Side-chain replacements in a nanobody against methionine--tRNA ligase

Target, bacterial methionine--tRNA ligase: MARPIPGVLDVFSIHKKSCLGEVVVSEETETQEGESVESTALISFEDFTKVELRTARVLEVEPHPKADRLWLLKIDGGDEQRQIVAGVRSHYTADELLGKTIIVVWNLQPAKIRGVESRGMLLAVQDGEVVRLMGPDGKVAPGCRVG

Starting nanobody (both chains are numbered sequentially): QVQLQESGGGLVQAGGSLRLSCAASGGTIRHNNVAWFRQAPGKAREFAAGIFPAVLFIDYEDSVKGRFTISRDNAKNTMYLQMNSLKPEDTAVYYCAATDSSDVMTSDTVGEIDYWGKGTQVTVSS

Predicted structure:
């Protein structure tokens, strides 16, 4: 039996911790042909493919002028550079973020965050009070397809 | 369509605590921007606390920071407002709110919010 990994449920374990809270026995898979009312609704593969995920490199990190928990990140998405706003300032210093390759939802509608426009959303894992950015397992270029 | 139902309001002495709940039905709110607003007598509805997952941001109005804690339980499709060290000026109708928009919610965005609860009265006596 492999060790549990954060964010991965093991149906053979009834007392493991997971990012979904206390251990939940995962028996809901047998009835999930479109009727997942109790916990997680299913989506089609077609719906998933509407989301454009790509790698991006953090080029610049600046504090948000109106919020002490927000960073402004200038990111390189390969064919375009843009700015996003991310609430990871209490978890990452500017130096730790600079040069990092992250995964971004690229086609998210722009949002105004405390007066500053954000043109995408980075992906992160929250494990209790710990937040960790998602990124590739090794070096890759910015602008790669994620799927 | 998402429907929101608040509970947990009531009368409490100054210095006391209350926990408000907002249960969602008709759809999940686990990915939505969610917030609590409050409306004191004779005043506009104003932002109190919010969870904004797209930017990993939890925000509080200055007058409630350190006393109020917003949280949510995705398994129960419910959000909460723990209110400690209550003061008479916290007396208001409290509304839970959710939106499909990625914009953070503020007192200036009340007219743009997609889903509101009916409100629950909190009265803090001196």
């Amino acid at each position: 039996m492999a060790r549990p990994i954060p964010g991965v449920l093991d149906v053979f374990s009834i007392h493991k911790k997971s990012c979904l809270g206390e251990v939940v026995v995962s028996e809901e898979t047998e009835t999930q042909e479109g009727e997942s009312v109790e916990s997680t609704a299913l989506i089609s593969f077609e719906d998933f493919t509407k989301v454009e995920l790509r790698t991006a490199r953090v080029l610049e990190v600046e504090p948000h002028p109106k919020a002490d928990r927000l960073w402004l990140l200038k990111i390189d998405g390969g064919d375009e550079q843009r700015q996003i706003v991310a609430g990871v300032r209490s978890h990452y210093t500017a130096d730790e973020l600079l040069g990092k390759t992250i995964i971004v939802v690229w086609n998210l509608q722009p949002a105004k965050i405390r007066g500053v426009e954000s043109r995408g959303m980075l992906l992160a894992v929250q494990d209790g009070e710990v937040v960790r950015l998602m990124g590739p397992d090794g070096k890759v270029a910015p602008g790669c397809r994620v799927g | 369509q998402v429907q929101l139902q608040e509970s947990g309001g009531g009368l409490v002495q100054a210095g006391g605590s209350l926990r408000l709940s907002c249960a969602a039905s008709g759809g999940t709110i686990r990915h939505n921007n969610v917030a609590w607003f409050r409306q004191a007598p004779g005043k506009a509805r104003e932002f109190a606390a919010g969870i904004f997952p797209a930017v990993l941001f939890i925000d509080y109005e200055d007058s409630v920071k350190g006393r109020f804690t917003i949280s949510r339980d995705n398994a129960k499709n419910t959000m909460y407002l723990q209110m400690n060290s209550l003061k008479p000026e916290d007396t208001a109708v409290y509304y839970c709110a959710a939106t499909d928009s990625s914009d953070v919610m503020t007192s200036d965005t009340v007219g743009e919010i997609d889903y509101w609860g009916k409100g629950t009265q909190v009265t803090v006596s001196s």

All structures and binding outcomes here are computed predictions, and none comes from an experiment.

1. Problem: The starting design is our reference, the best design so far. Its F57, in CDR2, rests against target R69 and L70. Say we engineer F57D into the binder. Gain, loss, or no real change in predicted binding? Solution: Loss. The mutant has no reliably modelled binding position, so F57 stays. A short, charged side chain probably cannot supply the ring's nonpolar packing, even with an arginine nearby.

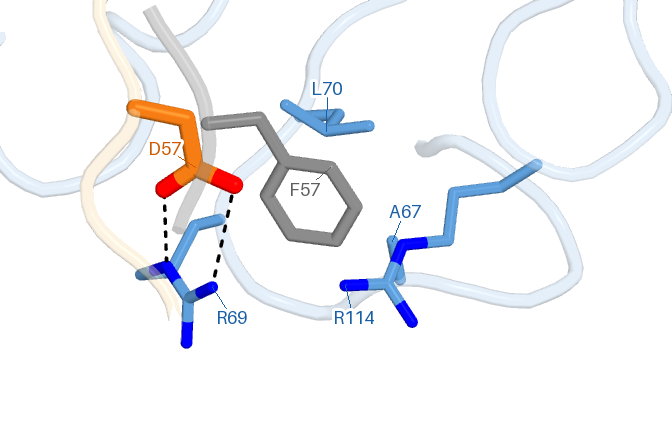
F57D beside target A67, R69, L70 and R114, with the old side chain gray, the new one orange and target residues blue. The close-ups each come from a single predicted structure, whose polar contacts are dashed; the text goes by what most predictions agree on, which may be fewer bonds.

2. Problem: Binder D103, in CDR3, hydrogen-bonds to the backbone of target K112. What does D103Y do to binding? Solution: Nothing notable; predicted binding holds steady. The binder shifts, and Y103 lies against target L108, A111 and I113 while hydrogen-bonding to the backbone and side chain of S118. These contacts may only make up for the lost bond. The reference keeps D103.

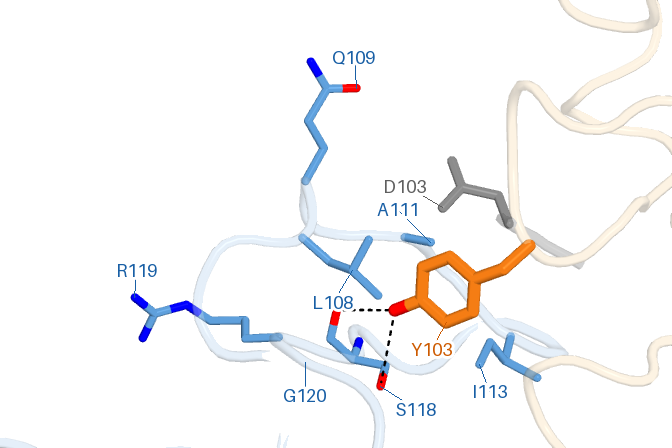
D103Y, with the old binder laid onto the new pose, near target L108, A111, I113 and S118.

3. Problem: Binder D59, in CDR2, forms a salt bridge with target R114. Is D59S an upgrade? Solution: No, a predicted downgrade. No convincing arrangement of the complex emerges, and D59 is retained. Serine is short and neutral, so losing the charge pair is the likely cause.

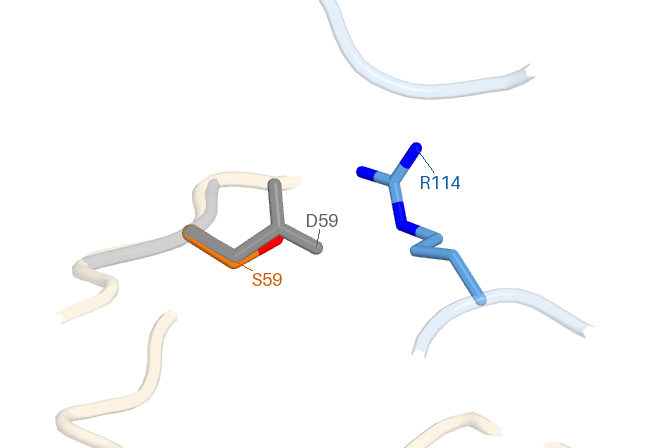
D59S beside target R114, with the mutant laid onto the earlier design's pose.

4. Problem: Binder R30, in CDR1, only grazes target S39. Say we introduce R30S. Gain, loss, or no real change in predicted binding? Solution: No real change. S30 makes no lasting contact with the target, and the arginine seems to have little to lose at this edge of the interface. The reference stands.

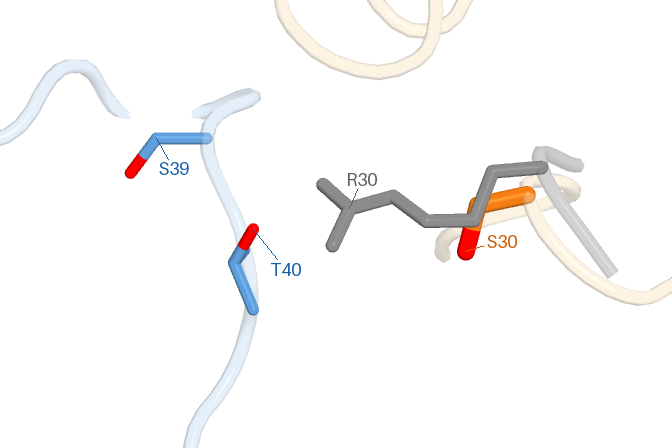
R30S with target S39 and T40.

5. Problem: Return to binder D103 and its hydrogen bond to the target K112 backbone. What does D103K do to binding? Solution: It weakens predicted binding. The mutant cannot be placed on the target with confidence and is set aside. Lysine's side chain cannot accept a hydrogen bond as aspartate's does, and its positive charge may be unwelcome near target K112.

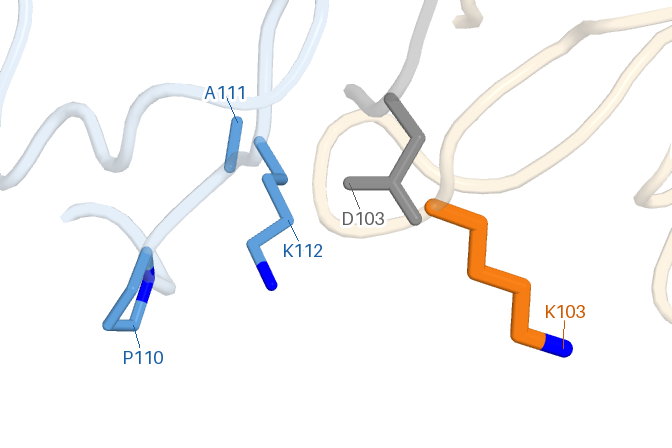
D103K with target P110, A111 and K112.

6. Problem: Binder S102, in CDR3, sits against target A111. Is S102M an upgrade? Solution: No, more of a sidegrade in the prediction. M102 reaches target L108 instead, so the flexible chain appears to trade one small contact for another. The replacement is not carried forward.

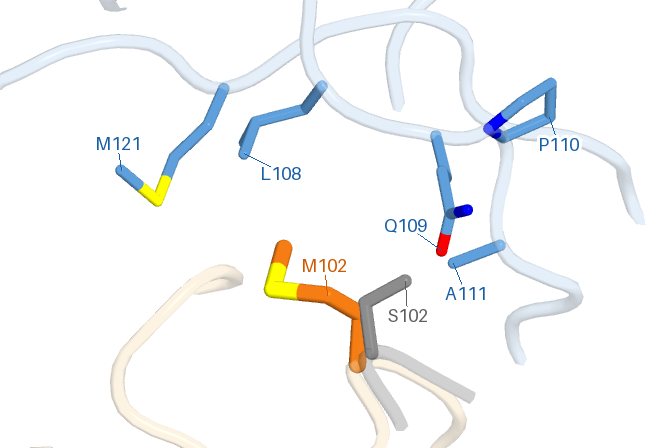
S102M with target L108, Q109, P110, A111 and M121.

7. Problem: Binder L56, in CDR2, touches target G87. Say we build in L56F. Gain, loss, or no real change in predicted binding? Solution: Gain, and this mutant becomes the reference. F56 meets A124 on a target strand, while binder F57 picks up target G87. Binder D59 and D62 form salt bridges with target R69, as D59 lets go of target R114 and binder D103 loses its bond to target K112. The larger ring plausibly reaches nonpolar surface that leucine misses, though the rearranged neighbours may also contribute.

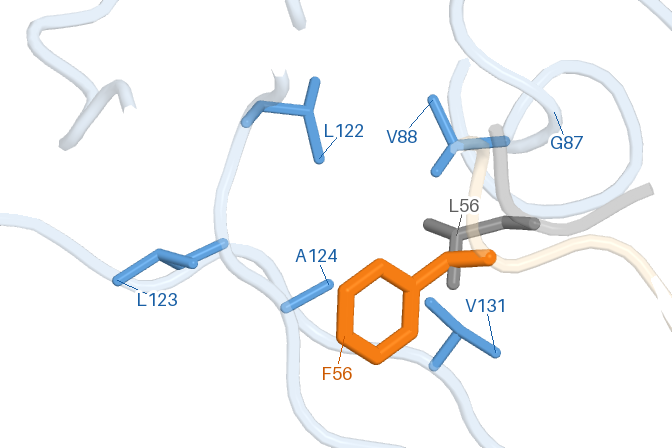
L56F with target G87, V88, L122, L123, A124 and V131.

8. Problem: In the L56F reference, binder S102 just brushes target A111 and I113. What does S102W do to binding? Solution: It strengthens predicted binding, and S102W joins the reference. W102 spreads over target L108, P110, A111, S118, G120 and M121 and hydrogen-bonds to the Q109 backbone. The binder shifts, bringing its A54, F56 and F57 against target M121, G87 and R114, respectively. Binder F57 leaves target G87, and both salt bridges to target R69 disappear. A broad, rigid ring probably fills this largely nonpolar patch as neither serine nor methionine can.

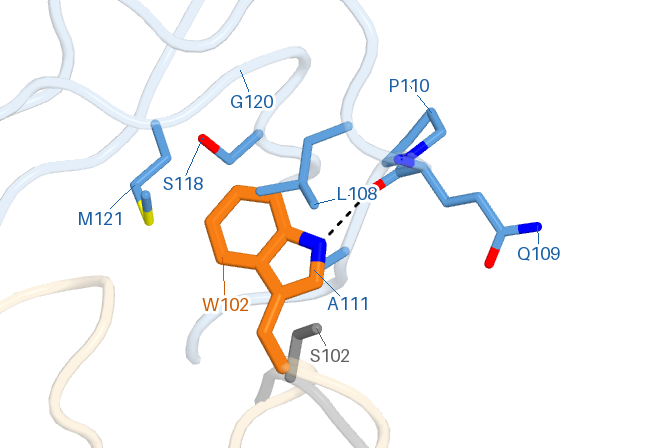
S102W with target L108, Q109, P110, A111, S118, G120 and M121.

9. Problem: Binder D103 now touches target A111 and again hydrogen-bonds to the K112 backbone. Is D103M an upgrade? Solution: No, a computed downgrade, so D103 stays. M103 only skims target A111, K112 and I113, although binder V104 gains contact with target R114. The likely cost is the hydrogen bond, which methionine gives up without making the substitutes that tyrosine does.

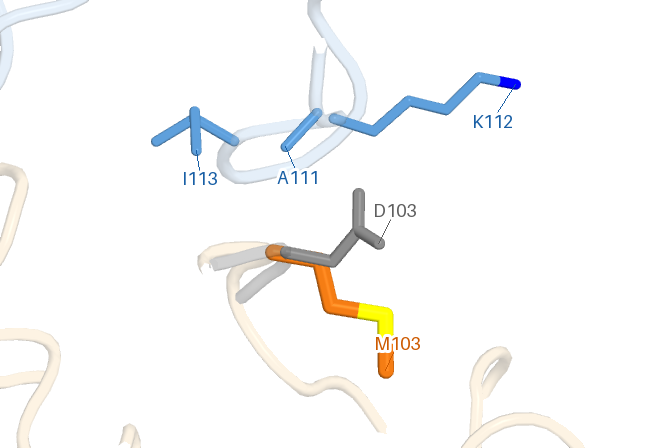
D103M with target A111, K112 and I113.

10. Problem: Binder F57 now lies against target L70 and R114. Say we engineer F57H into the binder. Gain, loss, or no real change in predicted binding? Solution: Loss, and F57 is kept. H57 contacts target R69, L70 and G87 and hydrogen-bonds to the G87 backbone. As the binder moves, its V55 gains target V85 and A86, and its F56 exchanges target G87 for V125. Binder A54 loses target M121, and binder D59 loses its salt bridge to target R114. The smaller, more polar ring seems to favor a position that sacrifices more than it adds.

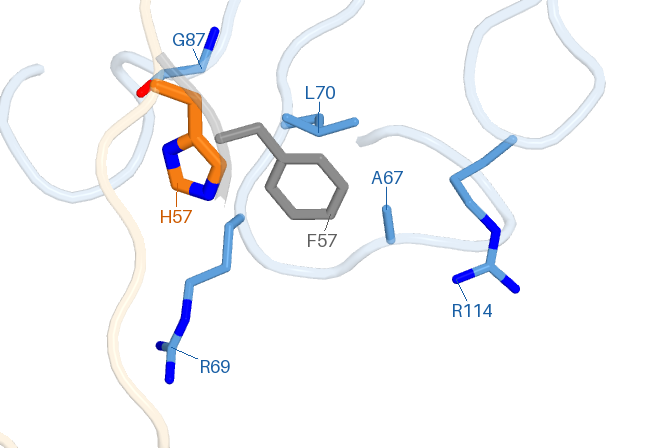
F57H with target A67, R69, L70, G87 and R114.

11. Problem: Binder I58, in CDR2, makes only glancing contact with target R69. What does I58L do to binding? Solution: It weakens predicted binding, so I58 remains. L58 makes the same faint contact, which leaves the result unexplained. Isoleucine's branching near the backbone might help hold the neighbouring binder residues in place.

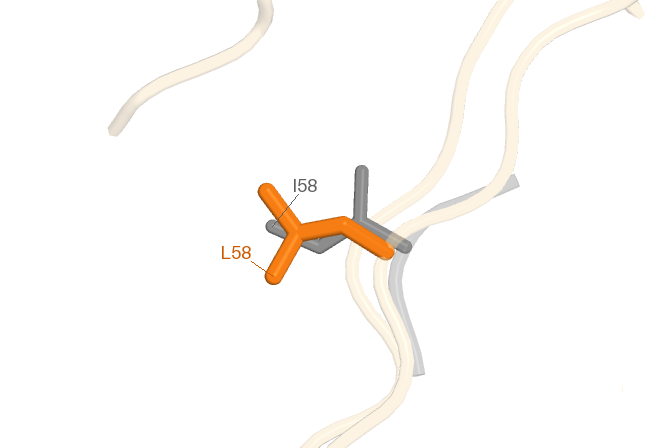
I58L, with no target residue close enough to be drawn.

12. Problem: Binder F56 nestles against target G87, A124, Q126 and V131. Is F56Y an upgrade? Solution: No, a predicted sidegrade, and the reference keeps F56. Y56 touches target G87, L122 and A124 and hydrogen-bonds to the L122 and A124 backbones. Those bonds may just offset the lost Q126 and V131 contacts and the cost of taking a hydroxyl out of water.

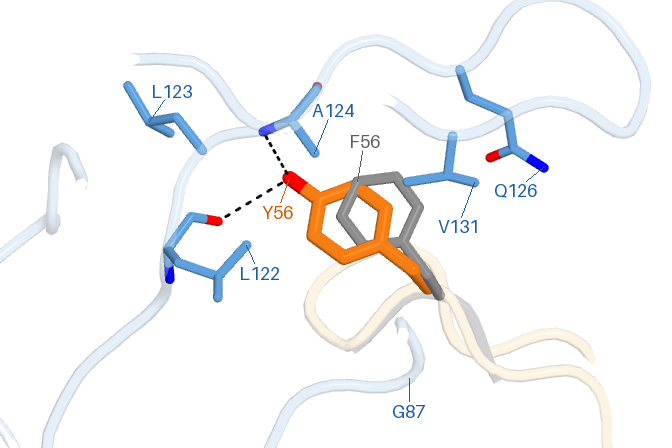
F56Y with target G87, L122, L123, A124, Q126 and V131.

13. Problem: Binder R30 has no persistent target contact in the current reference. Say we introduce R30H. Gain, loss, or no real change in predicted binding? Solution: No real change, and R30 stays. H30 finds no stable partner either. Together with R30S, this suggests that the position contributes little to the interface.

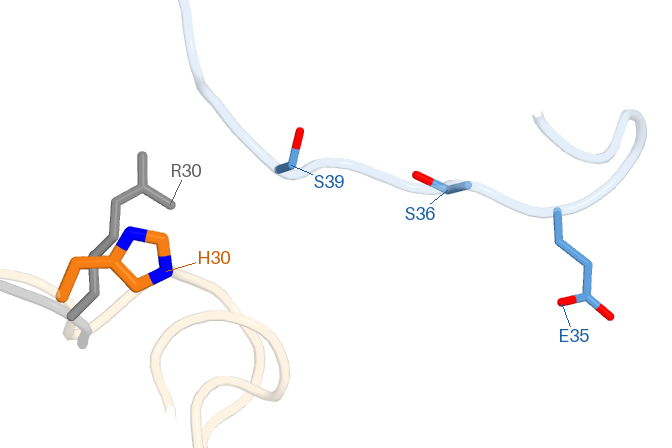
R30H with target E35, S36 and S39.

14. Problem: Binder V104, in CDR3, leans on target I113 and shares a backbone-to-backbone hydrogen bond with K112. What does V104D do to binding? Solution: It greatly strengthens predicted binding, and V104D enters the reference. D104 keeps both contacts and also lies against target R114, forming a salt bridge with its side chain and a hydrogen bond to its backbone. Binder F52 and D59 now press on that arginine too, and the backbone of binder M105 hydrogen-bonds to it. The added negative charge probably holds R114 where several binder residues can engage it.

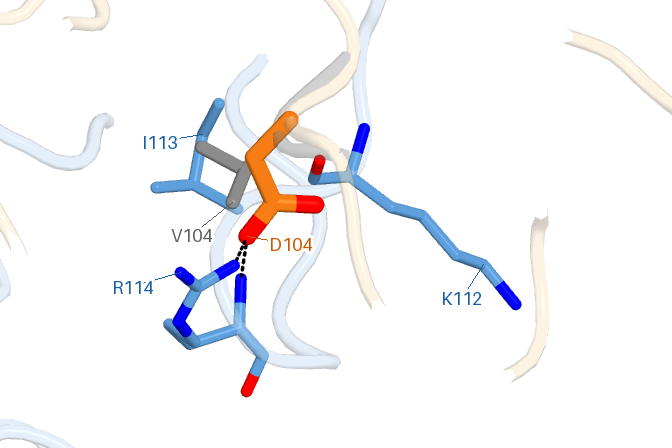
V104D with target K112, I113 and R114.

15. Problem: Binder A54, in CDR2, rests on target M121. Is A54V an upgrade? Solution: No, a large predicted downgrade, so A54 is retained. V54 still touches target M121. Binder F56 loses target Q126, while binder D104 loses its packing against target R114 and gains a hydrogen bond to the G115 backbone. These modest changes do not fully explain so large a drop. Valine may be too bulky for a close fit.

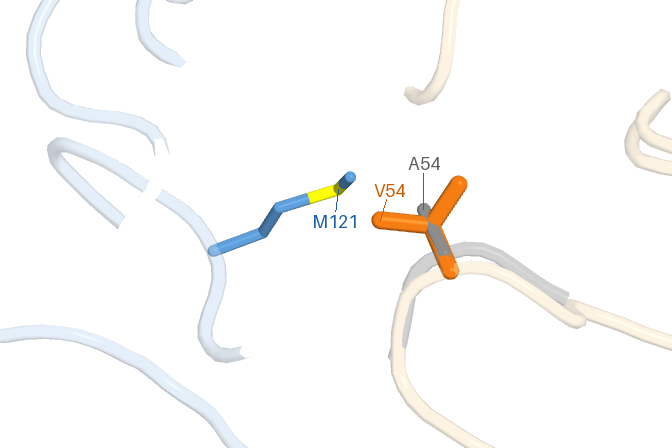
A54V beside target M121.

16. Problem: Binder W102 covers target L108 through A111, plus S118, G120 and M121, and hydrogen-bonds to the Q109 backbone. Say we engineer W102S, restoring the starting residue. Gain, loss, or no real change in predicted binding? Solution: Loss, so W102 stays. S102 offers only a hydrogen bond to the target P110 backbone. Binder F56 trades target Q126 and V131 for L122, binder V55 gains target V85, and binder D103 loses target A111. The ring's broad coverage appears to matter even with D104 present.

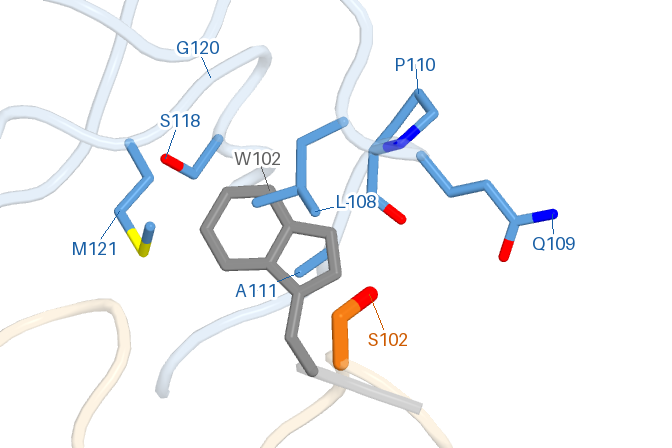
W102S with target L108, Q109, P110, A111, S118, G120 and M121.

The best design overall is L56F/S102W/V104D. It is predicted to bind far better than the starting nanobody, and its interface is modelled with confidence.

Final sequence: QVQLQESGGGLVQAGGSLRLSCAASGGTIRHNNVAWFRQAPGKAREFAAGIFPAVFFIDYEDSVKGRFTISRDNAKNTMYLQMNSLKPEDTAVYYCAATDSWDDMTSDTVGEIDYWGKGTQVTVSS

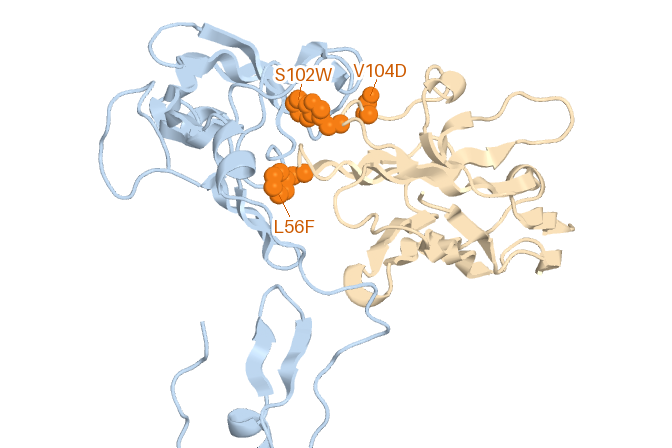
The whole final complex, with the target pale blue, the binder pale orange and the L56F/S102W/V104D side chains as orange spheres.

Against this target, the predictions favor a binder that combines aromatic packing from CDR2 and CDR3 with negative charge around target R114. Binder D104 and D59 form salt bridges with that arginine, supported by binder F52, F57 and the M105 backbone. Tryptophan at binder position 102 covers the target patch around L108, P110 and M121. Next to it, binder D103 hydrogen-bonds to the target K112 backbone, though tyrosine does about as well in the starting design.

In CDR2, the predictions favor phenylalanine or tyrosine at 56 to reach target A124, and phenylalanine at 57 against target A67, R69, L70 and R114. A small alanine at 54 suits target M121. Binder V55, never varied, pairs its backbone with target G87 and touches I113.

The binder choices to avoid are valine at 54, aspartate or histidine at 57, leucine at 58, serine at 59 or 102, and lysine or methionine at 103. The replacements at CDR1 position 30 make little predicted difference. New hydrogen bonds alone do not ensure better predicted binding, as F56Y and F57H show, so weigh each added contact against those it displaces.